Design review of a minibinder against a PIG-L deacetylase family protein

The target is a PIG-L deacetylase family protein from Paracoccaceae, or possibly one domain of it. Its site is mostly helical and rich in alanine, with a few leucines and several polar or charged side chains.

Target sequence: MIGALLDLARAVAPVPAPALLADAPALVVVAPHPDDETLGCGALIHEAACRDLPTRIICVTTGNRSHPNSQSHPPAALAALRRAEFEAAVDLLSPNARRHWLGHDDCGLPEDPAGLARDLDPLCPRGALVLTTWRGDPHVDHRRAAMAVERMYAARGDLRLLSYPVWGRFPETLPQPAGRLLRLSATPGALARKAAALACHRSQMTPLIADDPEGFVMSAGHQAHFLTEPEIYLA

Starting binder, 77 residues: GFPHDENMDPIENFALYMMNVKEIFENYEDKDEIRKRSLDIVAEVEEKYADEDPETSKILKIGLDNLRELIEALLAE

This is the structural model for those sequences.
Amino acid sequence: MIGALLDLARAVAPVPAPALLADAPALVVVAPHPDDETLGCGALIHEAACRDLPTRIICVTTGNRSHPNSQSHPPAALAALRRAEFEAAVDLLSPNARRHWLGHDDCGLPEDPAGLARDLDPLCPRGALVLTTWRGDPHVDHRRAAMAVERMYAARGDLRLLSYPVWGRFPETLPQPAGRLLRLSATPGALARKAAALACHRSQMTPLIADDPEGFVMSAGHQAHFLTEPEIYLA
Amino acid sequence: GFPHDENMDPIENFALYMMNVKEIFENYEDKDEIRKRSLDIVAEVEEKYADEDPETSKILKIGLDNLRELIEALLAE
């Protein structure tokens, strides 16, 4: 369960949410798939909500290919189910957050980040803290979302940027230098809210979609990891 | 283990109980003992917070149902 990135993070003194949020006037969370916002950032999102920090949560893809062989949940039905799960999770984390559903197909983000960067730019208030997936993450959509956010960030100049690993938490060797690591010391309340929100992503956390047994279900070990190990951010 | 406080908010206290379940899985090897200890914690939380307000009860139910499922899934591995 412990990957190279988490080993490095354990050597870093944890910081409370105010240290990460600092004086940012808004929080923007970029989630390549519905559930990434909860897996990577659920505790920080809730802590921001407790501080009335204006928050936008942008779900880039629909996640509509997690169960490609399901007859009961063809891509459009799976997208609708996962949108409802995303909305339920965000209701628990940050009920007043603005939600943006961009509608890209799972694994369908373009290699060229320019289009997505352009679409994200108007969603980010001046001076916002932007959270995106880590470019070192093995998943192609996580890397491509990161590239788009980085392009926007470089062009803007007014944003703060942190990235969060999802699958990048597990490899035994680093795919790239980690940079500066930050480890969140989340409140017990934020951890409890993250746990309830993650449970809302039922199609990903349980065998709910039974007619595609080879479709994605997060392992019990990975679920326990995201619920009990600290959130990590890279600057 | 993680401290519990009778006066702590029930939702915050649930997170500490969840960490105690993690410690049980880390510190015990016998699956029957792990199951008993872990599910005893779930039952304790259900009994302790049975009469909470509707919003608290909703969040606790989601968390406890998921924790119970997770305990069984971990032991099935």
């Amino acid at each position: 369960m412990i990957g190279a990135l988490l080993d490095l993070a354990r050597a870093v003194a944890p910081v409370p949410a105010p240290a990460l949020l600092a004086d940012a006037p808004a929080l923007v969370v970029v989630a390549p798939h519905p559930d990434d916002e909860t897996l990577g950032c659920g505790a920080l999102i809730h802590e921001a909500a407790c501080r009335d920090l204006p928050t936008r949560i942008i779900c880039v893809t629909t996640g509509n290919r997690s169960h490609p062989n399901s007859q009961s949940h063809p891509p459009a039905a799976l997208a609708a189910l996962r949108r409802a799960e995303f909305e339920a999770a965000v209701d628990l984390l940050s009920p007043n957050a603005r939600r943006h559903w961009l509608g890209h197909d799972d694994c369908g983000l373009p290699e060229d980040p320019a289009g997505l960067a352009r679409d994200l730019d108007p969603l980010c208030p001046r001076g916002a803290l932007v959270l995106t997936t880590w470019r070192g993450d093995p998943h192609v959509d996580h890397r491509r979302a990161a590239m788009a956010v980085e392009r926007m960030y470089a062009a803007r100049g007014d944003l703060r940027l942190l990235s969060y690993p999802v699958w990048g938490r597990f490899p035994e060797t680093l795919p790239q230098p980690a940079g500066r690591l930050l480890r969140l010391s989340a409140t017990p309340g934020a951890l409890a809210r993250k746990a309830a929100a993650l449970a809302c992503h039922r199609s990903q956390m349980t065998p709910l979609i039974a007619d595609d047994p080879e479709g994605f279900v997060m392992s019990a070990g990975h679920q326990a990891h995201f619920l009990t190990e600290p959130e990590i951010y890279l600057a | 283990g993680f401290p519990h406080d009778e006066n702590m908010d029930p939702i915050e206290n649930f997170a500490l109980y969840m960490m105690n379940v993690k410690e049980i899985f880390e510190n015990y090897e016998d699956k029957d003992e792990i199951r008993k200890r872990s599910l005893d914690i779930v039952a304790e939380v259900e009994e302790k917070y049975a009469d909470e307000d509707p919003e608290t009860s909703k969040i606790l139910k989601i968390g406890l149902d998921n924790l119970r499922e997770l305990i069984e899934a971990l032991l099935a591995e």

All structures here are computed, and each outcome comes from comparing how a prediction model rates the interfaces, with nothing measured.

At the start, the binder's first helix lies against target residues that include Pro188, Ala192, Leu227 and Thr228. Its third helix runs past the target's Arg193, Ala196 and Ala199 and on to Ala220, Gln223 and Ala224. Each step mutates the baseline, meaning the best design so far, and is compared with it.

Step 1 makes K22L and E55Y, and predicted affinity decreases sharply. In the baseline, the binder's Lys22 rests on target Thr228 and forms a salt bridge with Glu229, while its Glu55 only grazes target Arg193. The variant cannot be placed reliably, so its contacts are unknown. Leucine cannot keep the salt bridge, which is a plausible cause, but either mutation could be responsible. Both are dropped.

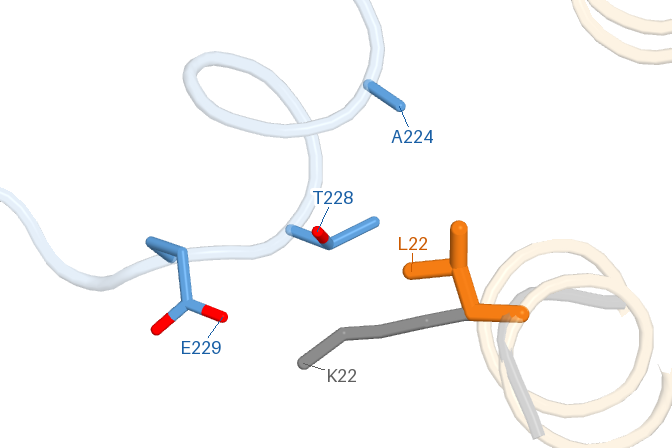
K22L, with the variant laid onto the baseline pose, shows the old side chain in gray, the new one in orange and target Ala224, Thr228 and Glu229 in blue. Throughout, dashed lines are the polar contacts of just the one model drawn; the discussion ignores those that don't recur across predictions.

Step 2, N66D, is predicted to bind far more weakly. Both asparagine and aspartate at this third-helix position touch target Ala199. Nearby, binder Leu70 loses target Gln223 and binder Leu74 gains target Ala224. Since the side chain hardly changes size, the likely cost is a negative charge held against a largely nonpolar patch. The baseline stands.

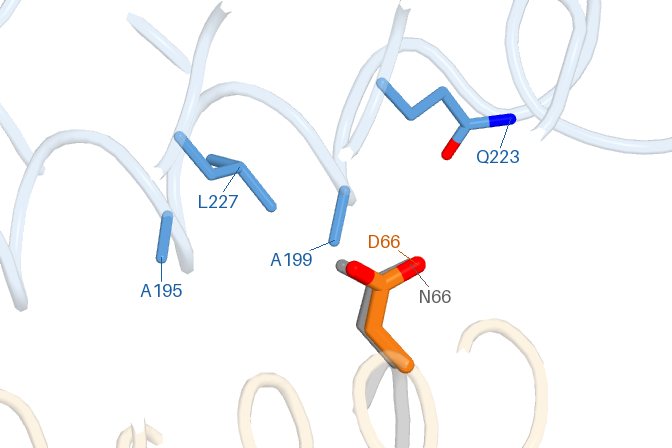
N66D is shown with target Ala195, Ala199, Gln223 and Leu227.

Step 3 pairs H4F with M19Q, and predicted binding is greatly reduced. Binder position 4 is in a loop and makes no lasting target contact as either residue. In the first helix, Met19 lies against target Thr228, whereas glutamine only brushes it. That is the visible loss, but this step cannot divide the blame between the mutations, and the pair is discarded.

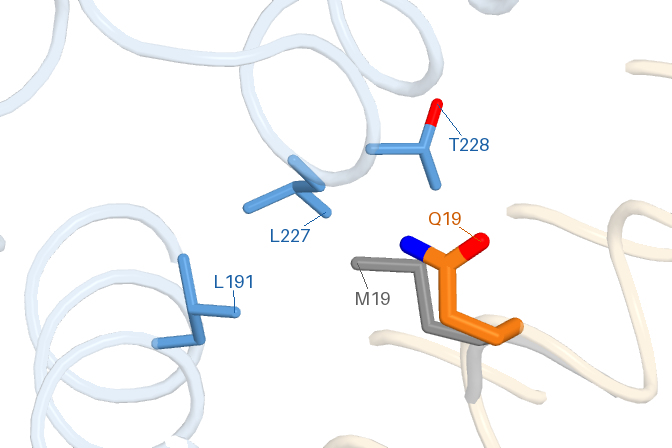
M19Q appears beside target Leu191, Leu227 and Thr228.

Step 4 combines M19Q with G63L, and predicted affinity increases. Gly63, in the binder's third helix, has no stable contact, but leucine reaches target Ala192, Ala195 and Ala196. The small methyl groups of these alanines leave room for a larger nonpolar partner, and leucine also favors a helix more than glycine does. Gln19 gives up the contact with target Thr228, so Leu63 is the likelier source of the gain, though it is not tested alone.

Other contacts shift as well. Binder Met8 replaces Glu12 on target Pro188, and binder Leu74 gains target Ala224, while the binder's Ala15 and Met18 leave target Ala192 and Ala195, respectively. Both mutations enter the baseline.

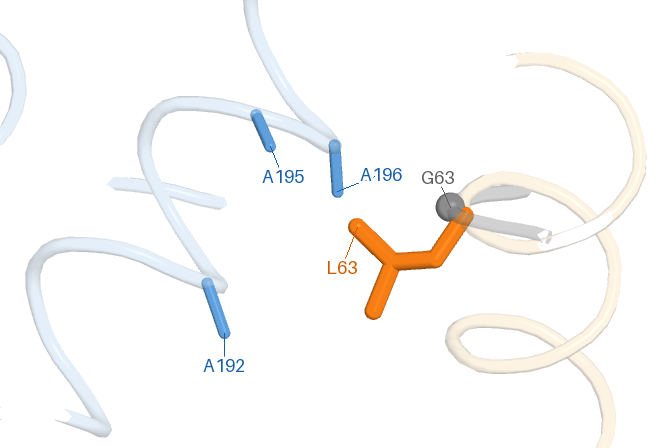
G63L is drawn with target Ala192, Ala195 and Ala196.

Step 5 introduces N66Y, and the design is predicted to bind more tightly. Where asparagine touches only target Ala199, tyrosine spans Ala195, Ala199, Gln223 and Leu227 and forms a hydrogen bond with Gln223. An uncharged ring with a polar tip seems to suit this mostly nonpolar patch, which also fits the poor result for aspartate. In addition, binder Phe14 gains target Ala195, and binder Glu77 adds a hydrogen bond to the backbone of target Gly221. The baseline now carries M19Q, G63L and N66Y.

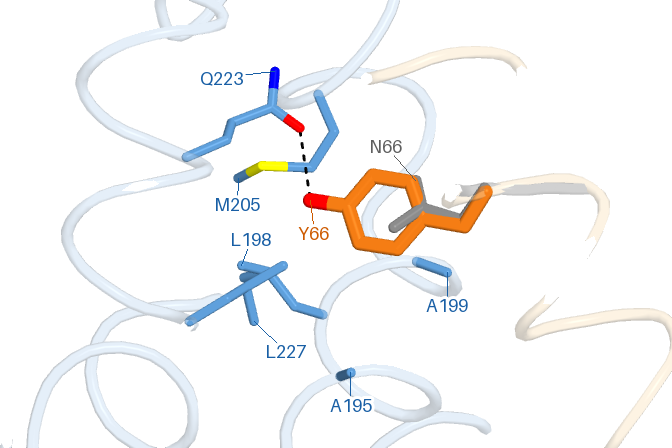
N66Y is shown among target Ala195, Leu198, Ala199, Met205, Gln223 and Leu227.

Step 6, with Q19M and A73N, leaves predicted binding essentially unchanged. The restored methionine regains target Thr228, while third-helix position 73 only skims target Ala220 as either residue. Binder Leu70 moves from target Gln223 to Ala224, binder Phe14 loses target Ala195, and binder Glu69 loses its baseline salt bridge to target Arg202. These changes may be minor or may cancel. Neither mutation is kept.

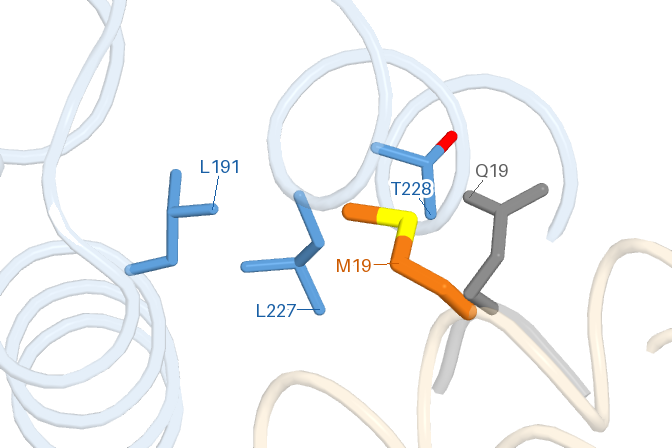
Q19M appears with target Leu191, Leu227 and Thr228.

Step 7 makes L63G and A73N, which together are predicted to diminish binding. Returning to glycine removes the cover over target Ala192, Ala195 and Ala196, while Asn73 again only skims target Ala220. Surrounding contacts rearrange, with binder Met18 moving from target Leu227 to Ala195 and binder Ala15 losing target Leu191. Because A73N is also part of the neutral pair in step 6, the missing leucine is the probable cause. The baseline keeps Leu63 and Ala73.

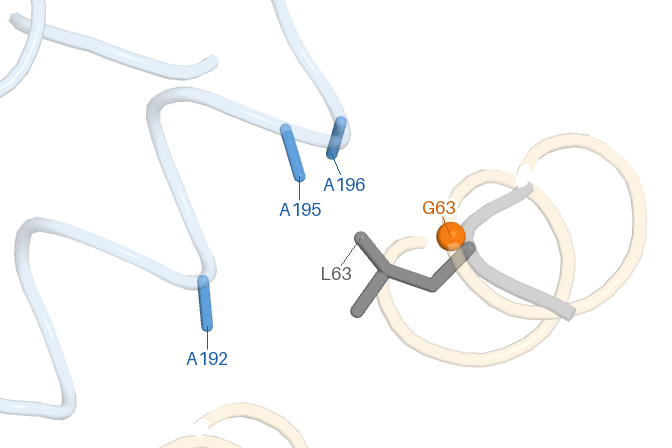
L63G is seen beside target Ala192, Ala195 and Ala196.

Step 8 tries N27E and L64F, and predicted affinity stays about level. Neither position 27 in the binder's first helix nor position 64 in its third holds a target contact before or after, which may explain the tolerance. Binder Phe14 loses target Ala195 at no evident cost. The baseline is retained.

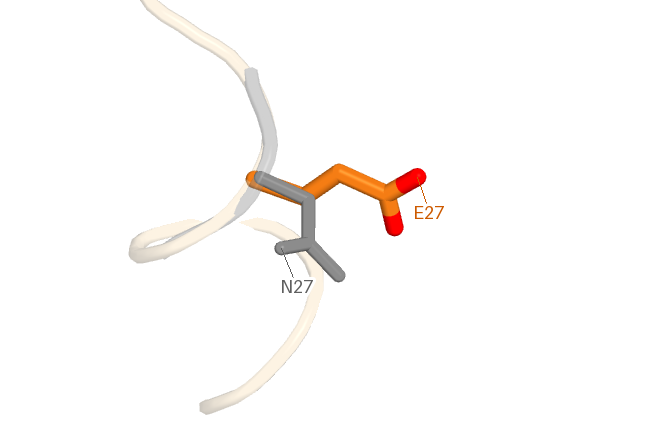
N27E is shown with no target residue near enough to draw.

Step 9 brings M8V and I59Y, and by the model the design is much less likely to bind. In the binder's loop, the shorter valine loses the contact that Met8 makes with target Pro188. In the third helix, Ile59 touches target Leu92, whereas tyrosine lies against Arg193 and Ala196 and forms a hydrogen bond with Arg193. The lost nonpolar contacts or the bulk of the ring may outweigh that new bond, but the two mutations cannot be separated here. Both are dropped.

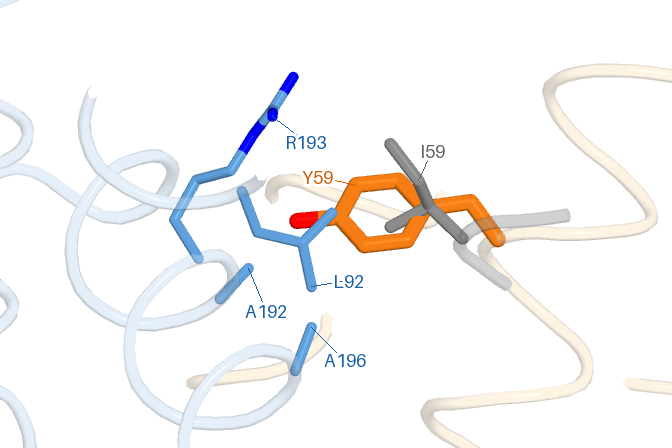
I59Y is drawn with target Leu92, Ala192, Arg193 and Ala196.

Step 10, P10A, has no appreciable effect on predicted binding. This residue in the binder's first helix has no persistent target contact as proline or alanine, so proline's rigid ring appears dispensable. The contact between binder Phe14 and target Ala195 again disappears without a clear penalty. Pro10 stays.

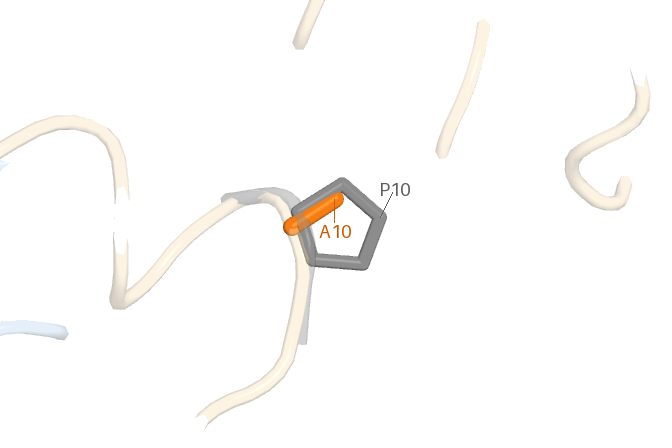
P10A appears without target residues, none being close enough to include.

Step 11 joins M8L to Q19M, and the variant is predicted to bind about as tightly as the baseline. Leucine preserves the loop's nonpolar contact with target Pro188, which valine does not. Met19 recovers target Thr228, again with no net benefit, and binder Phe14 loses target Ala195. The pair is not carried forward.

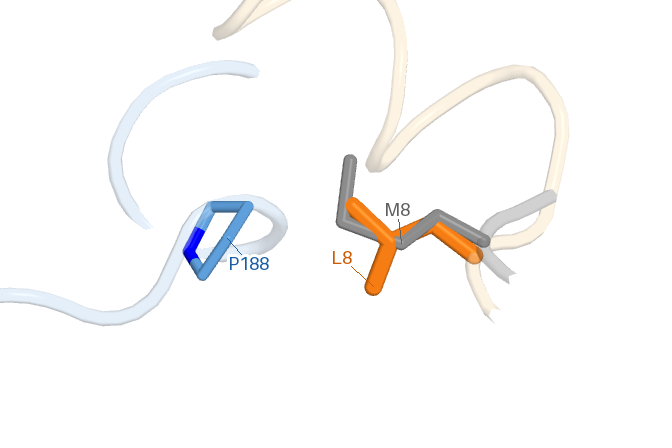
M8L is shown next to target Pro188.

Step 12 makes N20E and A73N, with predicted binding much the same. Position 20 in the binder's first helix has no regular target partner with or without the charge, and position 73 stays at the margin of target Ala220. Binder Leu70 trades target Gln223 for Ala224, and binder Phe14 loses target Ala195, suggesting some latitude in these contacts. The baseline holds.

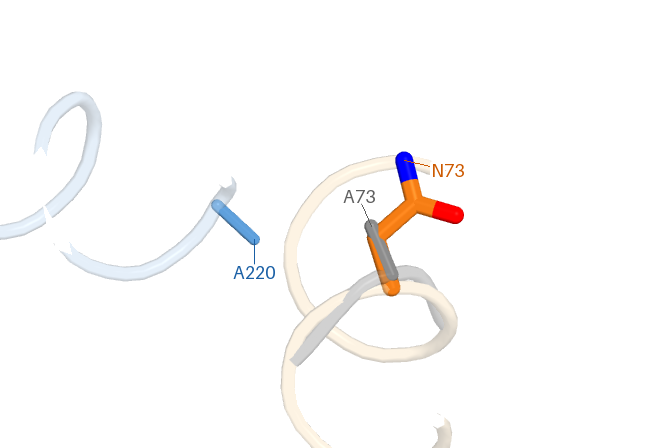
A73N is drawn beside target Ala220.

Step 13 combines K22Y and E77R, and predicted affinity decreases. Tyrosine at binder position 22 loses both the contact with target Thr228 and the salt bridge to Glu229. At the binder's C-terminus, Glu77 forms hydrogen bonds to the backbone of target Ala220 and Gly221, whereas arginine merely grazes Gly221. A carboxylate can accept hydrogen bonds from backbone NH groups, which an arginine side chain cannot do. Either lost polar anchor could explain the result, and neither mutation is kept.

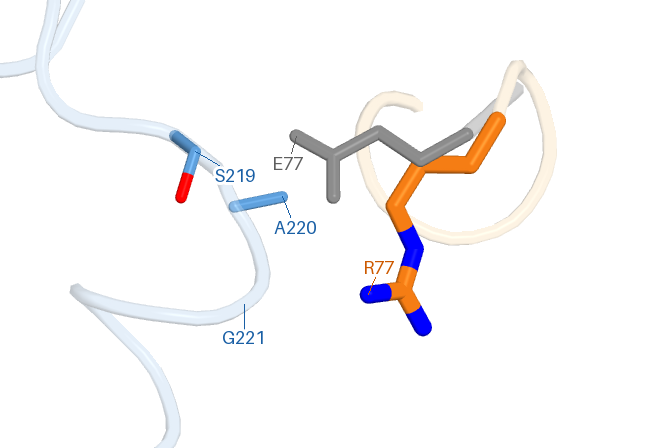
E77R appears with target Ser219, Ala220 and Gly221.

Step 14 tests M8L alone, and predicted binding is effectively unchanged. Leucine lies on target Pro188 as methionine does, and binder Glu12 picks up target Gly189. Read alongside step 11, this also indicates that methionine and glutamine are about equivalent at binder position 19 in this baseline. Met8 remains.

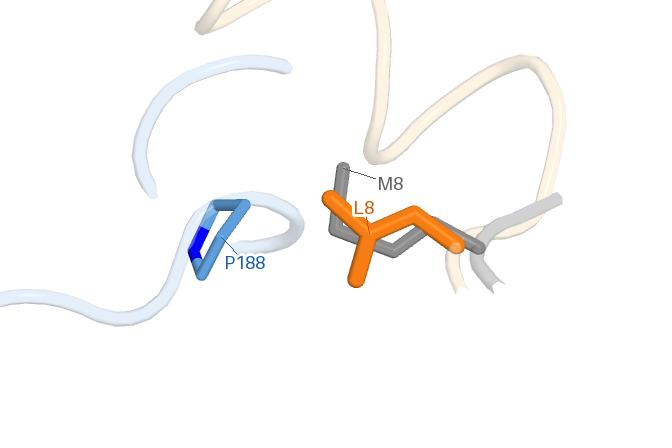
M8L is seen with target Pro188.

Step 15 pairs P54E with A73N, and predicted affinity hardly moves. Position 54 in the binder's third helix has no lasting target contact in either form, and Asn73 reaches target Ala220 as faintly as alanine does. Binder Leu70 loses target Gln223 without an apparent cost. Neither mutation is adopted.

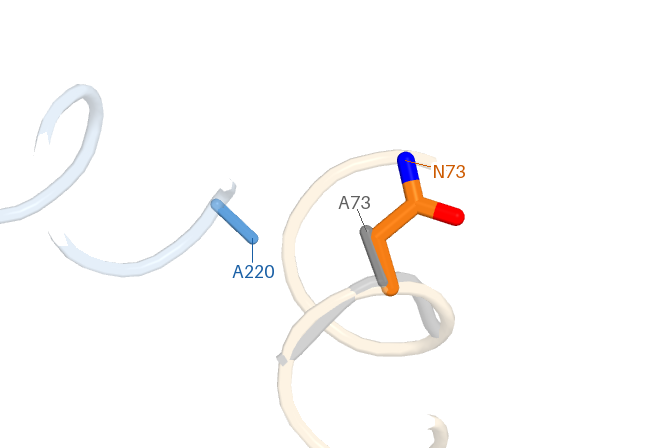
A73N is shown near target Ala220.

The best design overall is the one from step 5, carrying M19Q, G63L and N66Y. It is predicted to bind far more tightly than the starting binder, and its interface is modelled with confidence.

Final sequence: GFPHDENMDPIENFALYMQNVKEIFENYEDKDEIRKRSLDIVAEVEEKYADEDPETSKILKILLDYLRELIEALLAE

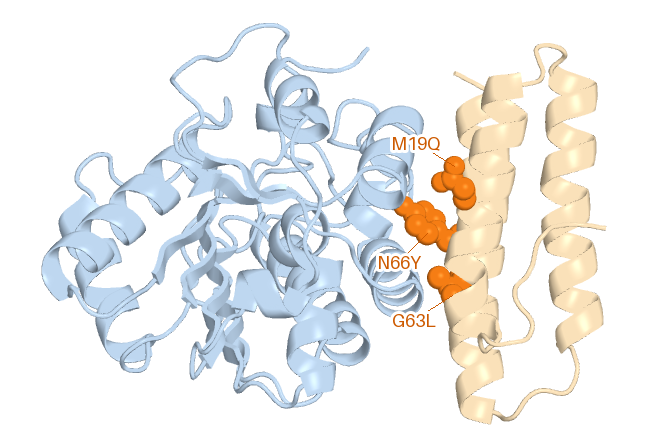
The whole final complex shows the target in pale blue and the binder in pale orange, with side chains that differ from the start as orange spheres.

For this target, the predictions favor large, uncharged side chains over the alanine-rich surface. The clearest case is tyrosine at binder position 66, which covers target Ala195, Ala199 and Leu227 and forms a hydrogen bond with Gln223. Leucine at binder position 63, over target Ala192, Ala195 and Ala196, has support from paired mutations in both directions. The binder's Phe14, Ala15, Met18, Ile62, Leu70 and Leu74 supply the surrounding nonpolar contacts, though none is tested by mutation.

Around that core, the predictions favor keeping binder Lys22 opposite target Glu229, binder Glu77 at the backbone of target Ala220 and Gly221, and binder Ile59 against target Leu92, although the evidence for each comes only from paired mutations. Methionine or leucine serves at binder position 8, against target Pro188. The substitutions tried at binder positions 10, 20, 27, 54, 64 and 73 appear to offer little, as does restoring Met19. The changes to avoid are aspartate at 66, probably glycine at 63, and the pairs K22L with E55Y, K22Y with E77R, M8V with I59Y, and H4F with M19Q, whose large predicted penalty the contacts do not explain.